Scientist: The target is a cupin domain-containing protein: MTKPTDDAPSGWMPSGPGAQRRILCQNPDLMMVEFRFETGGEGLPHSHPHTQTTYVASGAFRFTVAGDTRVLNPGDSVLIPPGAEHSCLCLEGGALIDAFSPRRDDFMREHGWAD

The starting minibinder is: SDEVVEAIREAARERLEGLLREFKRKARALSGLSPRARAEEVLELARPYWRKAWEVYQEGLALAEKSPDPHRARQAVAREMLAFMRGVREERNR

In silico complex, binder last:
Amino acid sequence: MTKPTDDAPSGWMPSGPGAQRRILCQNPDLMMVEFRFETGGEGLPHSHPHTQTTYVASGAFRFTVAGDTRVLNPGDSVLIPPGAEHSCLCLEGGALIDAFSPRRDDFMREHGWAD
Amino acid sequence: SDEVVEAIREAARERLEGLLREFKRKARALSGLSPRARAEEVLELARPYWRKAWEVYQEGLALAEKSPDPHRARQAVAREMLAFMRGVREERNR
């Protein structure tokens, strides 16, 4: 799968208050996404049918998954099962690397990636 | 359709620029802080503005979906929101 070469809005799109994301790589079975947060930025509560993993590349995050809240630091990870409500608060500005299976087709459309 | 996309972009831009001006005014009123402490205070001050700006963005996306060219309208609104976020970051770095 090739990445889009159109960069308007190039790689980054707003993903929440004080937060933005870009698609790193993907095929129909799996998508990897980088999220960048400013301190106090949020991943607002939501759910989706995708299995999601989150890896903290930098910063610090308070993550809530299905009512269970934990602080994650660089190197930590969490699995978000299909349908589980999840949210986060960025405690210290940084980046998350997420994987989604299957691919987030909504992100494909929003970011202008060719199918 | 170009006119509709521009109207959607301009409406979002106007609201976001208003929020950024208000944020900057409050941020520039902070005093007596080291550069690092000021940067932290500015980010904390920004939190309600990020939520307000997010609402503006979501409203712009809803309009974009109803427009004749949803992809271009979404991209245009996203660029305005990212510009707002850059403005907050730049104020932190002052």
């Amino acid at each position: 799968m090739t990445k889009p070469t159109d960069d308007a809005p190039s790689g980054w799109m707003p993903s929440g208050p004080g937060a933005q994301r870009r698609i790193l790589c993907q095929n129909p079975d799996l998508m990897m996404v980088e999220f960048r947060f400013e301190t106090g930025g949020e991943g607002l509560p939501h759910s989706h049918p995708h299995t999601q993993t989150t890896y903290v590349a930098s910063g610090a995050f308070r993550f809530t998954v299905a009512g269970d809240t934990r602080v994650l630091n660089p190197g930590d990870s969490v699995l978000i099962p299909p349908g589980a409500e999840h949210s986060c608060l960025c405690l210290e500005g940084g980046a998350l690397i997420d994987a989604f299976s299957p691919r987030r087709d909504d992100f494909m459309r929003e970011h202008g990636w060719a199918d | 359709s170009d006119e509709v996309v521009e109207a959607i972009r301009e409406a979002a831009r106007e609201r976001l620029e208003g929020l950024l001006r208000e944020f900057k005014r409050k941020a520039r009123a902070l005093s007596g802080l080291s550069p690092r402490a000021r940067a932290e205070e500015v980010l904390e001050l920004a939190r309600p503005y990020w939520r307000k700006a997010w609402e503006v963005y979501q409203e712009g996306l809803a309009l974009a979906e109803k427009s004749p060219d949803p992809h271009r309208a979404r991209q245009a609104v996203a660029r305005e929101m990212l510009a707002f976020m850059r403005g907050v970051r730049e104020e932190r770095n002052r």

How does it sit?

Colleague: All structures and binding changes here are computed, not measured. Binder helix 2 lays W50 and W54 across target residues 14 to 18 and 38 to 41. Helix 3 gathers A78, M81 and L82 around target P14. Binder R51 and R89 form salt bridges with target E42 and E38.

Scientist: Consider M to Y at binder position 85, which touches target G18, A19 and Q20. Does it raise, lower or preserve binding?

Colleague: It preserves predicted binding, so the parent sequence, our best so far, stays. Tyrosine hydrogen-bonds to the backbone of target G16 and G18, without evident benefit.

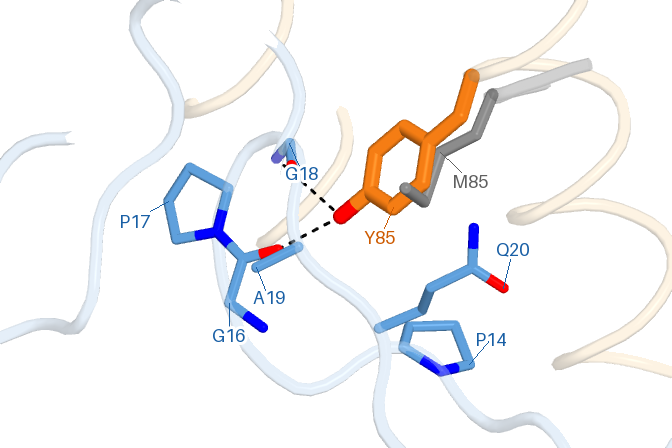
M to Y at position 85, old side chain gray and new orange, with target residues including G16, G18 and A19 in blue. Here and below, any dashes link polar atoms that lie close in one sampled model; the text follows the consensus of the predictions, so the two can differ.

Scientist: Binder W54 lies along target P14 through P17. Does W to M at position 54 give a better binder?

Colleague: No, a far poorer one is predicted, with no reliable placement. The broad ring may be needed to cover that stretch.

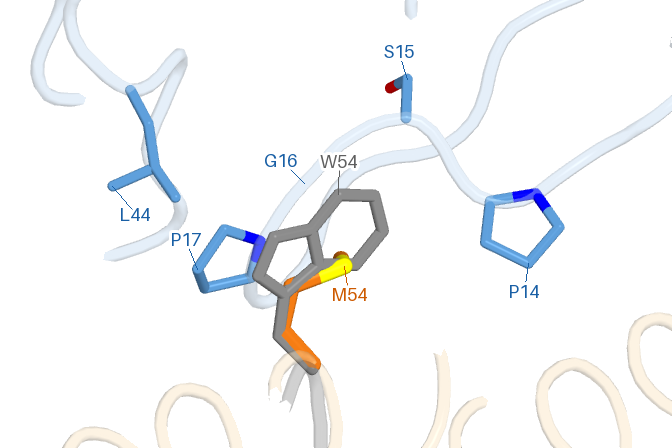
W to M at position 54, overlaid on the parent pose beside target P14 through P17.

Scientist: Binder Y57 touches target P14. Would skipping Y to V at position 57 mean missing a better binder?

Colleague: No, predicted binding falls steeply. This mutant's pose is too uncertain for its contacts to explain why.

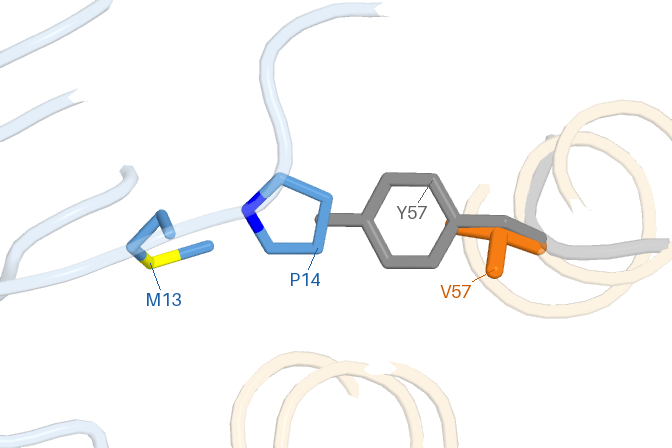
Y to V at position 57, overlaid on the parent pose beside target M13 and P14.

Scientist: Binder Q75 rests against target A8 and P9. Would Q to M at position 75 loosen or tighten the binder's hold?

Colleague: Neither, as modelled. Methionine meets target M13 instead, apparently an even trade.

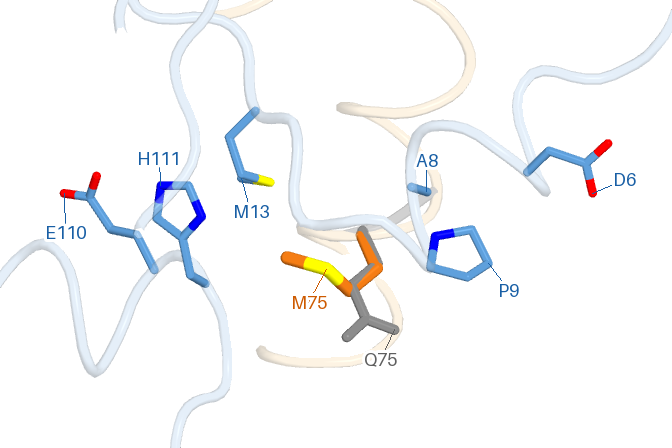
Q to M at position 75, near target A8, P9 and M13.

Scientist: Binder L82 contacts target W12, P14 and Q20. Rate L to F at position 82 as positive, negative or null for affinity.

Colleague: Positive in the prediction, and this mutant becomes the parent sequence. Phenylalanine keeps those partners and adds target M13, probably filling this largely nonpolar patch more fully. Binder R74 also loses a like-charge encounter with target R109.

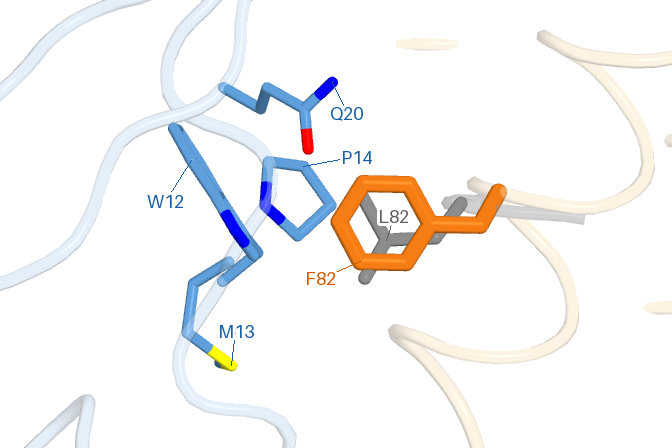
L to F at position 82, with target W12, M13, P14 and Q20.

Scientist: Binder H71 only grazes target H111 and G112. What does H to R at position 71 do to binding?

Colleague: It leaves computed binding about level. Arginine hydrogen-bonds to the target G112 backbone and salt bridges appear elsewhere, but renewed repulsion between binder R74 and target R109 may offset them. Histidine stays.

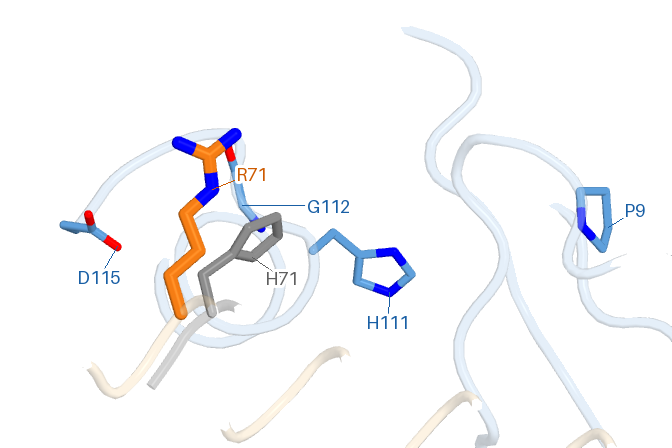
H to R at position 71, near target H111, G112 and D115.

Scientist: Binder R51 touches target P17 and pairs with target E42. Is the mutant with R to E at position 51 a better binder?

Colleague: No, it is predicted to be much poorer. Glutamate holds no steady contact, and the pose shifts. Replacing a salt bridge with a negative charge facing target E42 is the likely cause.

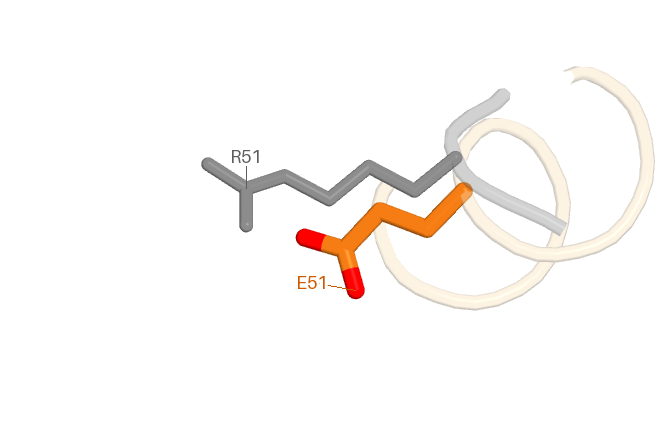
R to E at position 51, with the parent binder overlaid on the new pose.

Scientist: Binder A78 sits against target M13 and P14. If I leave out A to W at position 78, do I lose a better binder?

Colleague: No, modelled binding declines. Tryptophan keeps only target P14, and binder R74 loses its hold on target R109 and E110. The space probably suits something small.

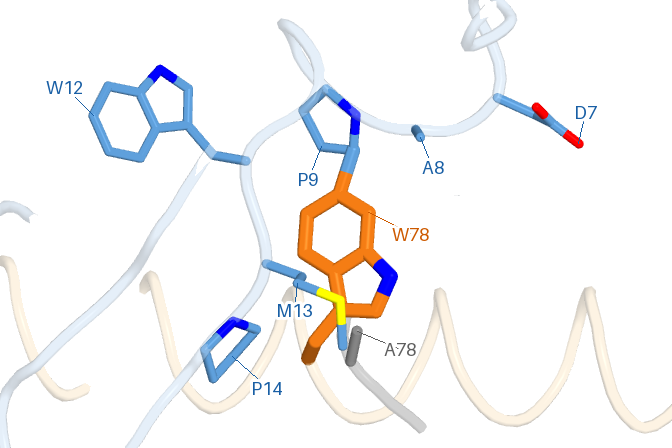
A to W at position 78, near target W12, M13 and P14.

Scientist: Binder M85 now touches target G18. Hypothetically, would M to G at position 85 help or hurt?

Colleague: Neither is predicted. Glycine makes no lasting contact. Since tyrosine is also neutral, this side chain seems to contribute little.

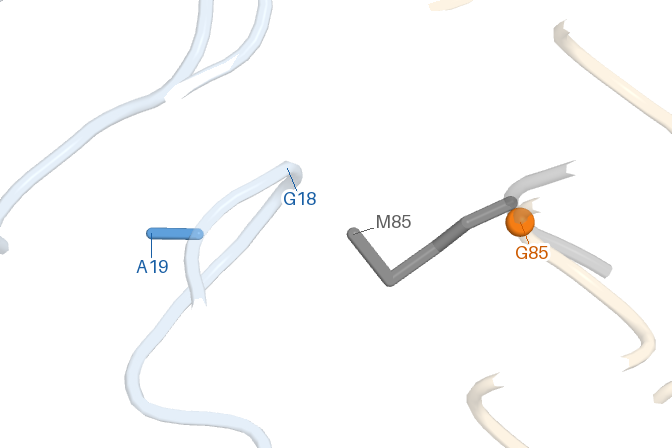
M to G at position 85, beside target G18 and A19.

Scientist: Binder Y57 still leans on target P14. How would you rate Y to A at position 57?

Colleague: Null for expected affinity. The contact disappears, while binder E65 pairs with target R109 and binder W50 hydrogen-bonds to the target T39 backbone. So the ring seems dispensable here. The contrast with valine could reflect alanine's greater preference for helices, or support from binder F82, which the valine mutant lacks.

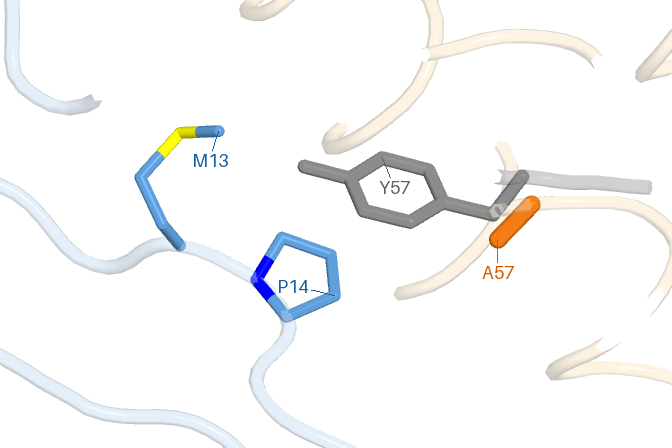
Y to A at position 57, beside target M13 and P14.

Scientist: Binder R74 hydrogen-bonds to the target R109 backbone and touches target E110. Does R to W at position 74 raise, lower or preserve binding?

Colleague: It lowers predicted binding. Tryptophan lies against both residues without the hydrogen bond, suggesting that bulk cannot replace arginine's polar interactions on this charged surface.

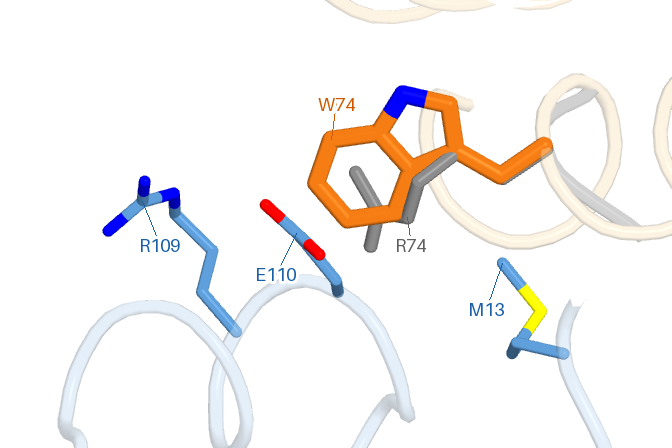
R to W at position 74, with target R109 and E110.

Scientist: Binder R92 forms a salt bridge with target E38. Does R to I at position 92 beat the parent sequence?

Colleague: No, they are predicted to be on par. Isoleucine has no stable target partner, but binder R89 also pairs with target E38, perhaps making the lost bridge redundant.

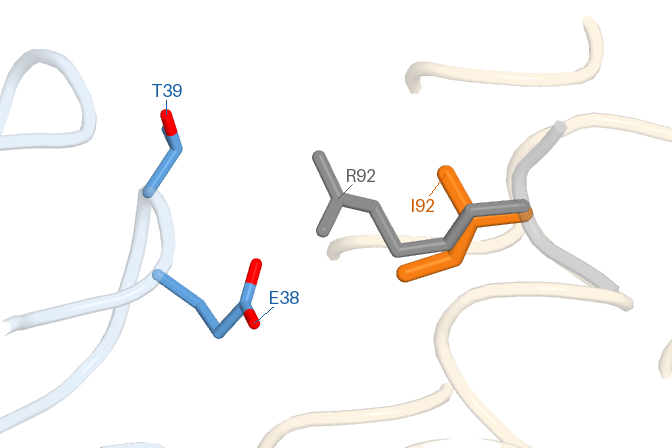
R to I at position 92, near target E38 and T39.

Scientist: Binder W54 still spans target P14 through P17. With F82 now in the binder, would omitting W to M at position 54 mean missing an improvement?

Colleague: No, computed binding drops. Methionine reaches only target G16. The loss in both backgrounds suggests that this proline and glycine surface favors a wide, flat ring.

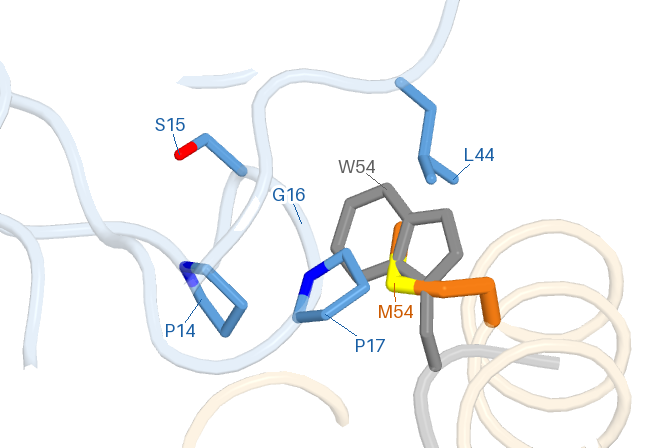
W to M at position 54, against target P14 through P17.

Scientist: Binder H71 brushes target H111 and G112. Hypothetically, would H to Q at position 71 leave this binder weaker on the target, or stronger?

Colleague: Neither, by prediction. Glutamine merely skims target R109 through G112. As with arginine, the position looks peripheral.

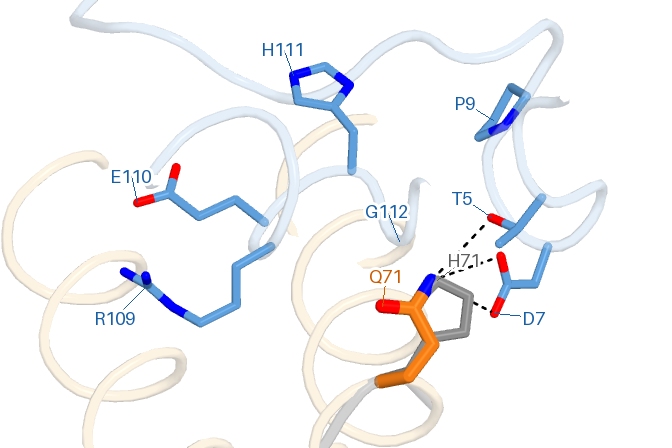
H to Q at position 71, near target R109 through G112.

Scientist: Binder R89 has its salt bridge to target E38. Is R to H at position 89 positive, negative or null?

Colleague: Null for modelled affinity, so arginine stays. Histidine rests against target E38 and hydrogen-bonds to it, plausibly standing in for the charge pair.

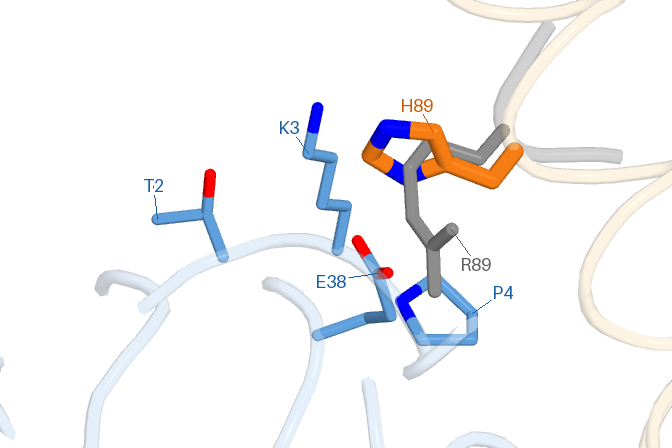
R to H at position 89, with target E38 and T2 through P4.

Scientist: Binder F82 covers target W12, M13, P14 and Q20. Consider F to I at position 82. How does binding respond?

Colleague: It is predicted to weaken. Isoleucine keeps target W12 and P14 but loses M13 and Q20. Like leucine, it seems to cover less of the patch than the aromatic ring does.

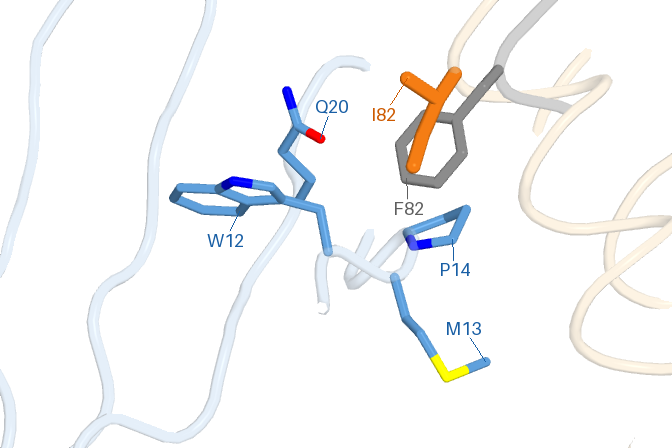
F to I at position 82, with target W12, M13, P14 and Q20.

Scientist: Binder W50 touches target P17, G18 and E38 through G41. Is the mutant with W to R at position 50 a better binder than the parent sequence?

Colleague: Yes, it is predicted to bind better, and the mutation is kept. Arginine retains target P17 and hydrogen-bonds to the target T39 backbone, while binder R89 adds packing against target E38. A flexible hydrogen-bond donor may suit this polar loop better than a bulky ring, despite touching less of it.

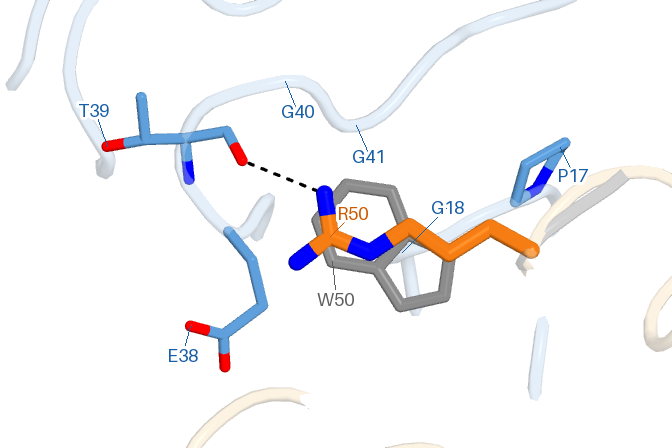
W to R at position 50, near target P17, G18 and E38 through G41.

Scientist: Which design is best overall?

Colleague: The one combining L to F at position 82 with W to R at position 50. It is predicted to bind far better than the start, with a confidently modelled interface: SDEVVEAIREAARERLEGLLREFKRKARALSGLSPRARAEEVLELARPYRRKAWEVYQEGLALAEKSPDPHRARQAVAREMFAFMRGVREERNR

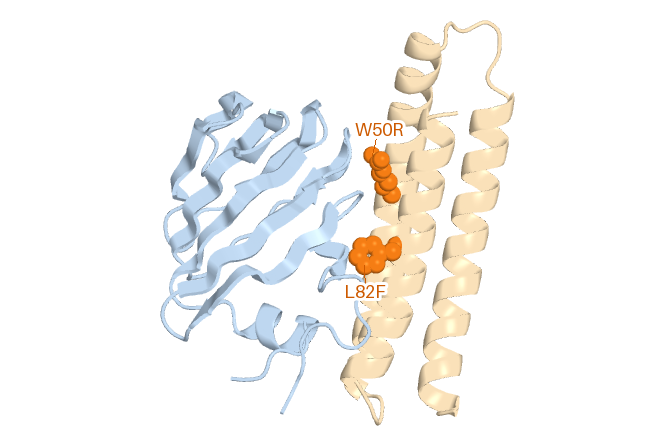
The final complex, target pale blue and binder pale orange, with the changed side chains R50 and F82 as orange spheres.

Scientist: What does this target want from a binder?

Colleague: The predictions favor aromatic cover over target W12 through P17, from binder W54 and F82, with a small alanine at 78. Around that core they favor arginines: binder R50 for the target T39 backbone, R51 for target E42, and R74 for the backbone of target R109 and E110.

Binder positions 71, 75, 85, 89 and 92 tolerate the individual mutations discussed. Position 57 accepts alanine alongside F82, though valine fares badly in the starting design. The predictions argue against methionine at 54, branched aliphatic side chains at 82, a negative charge at 51, and tryptophan at 74 or 78.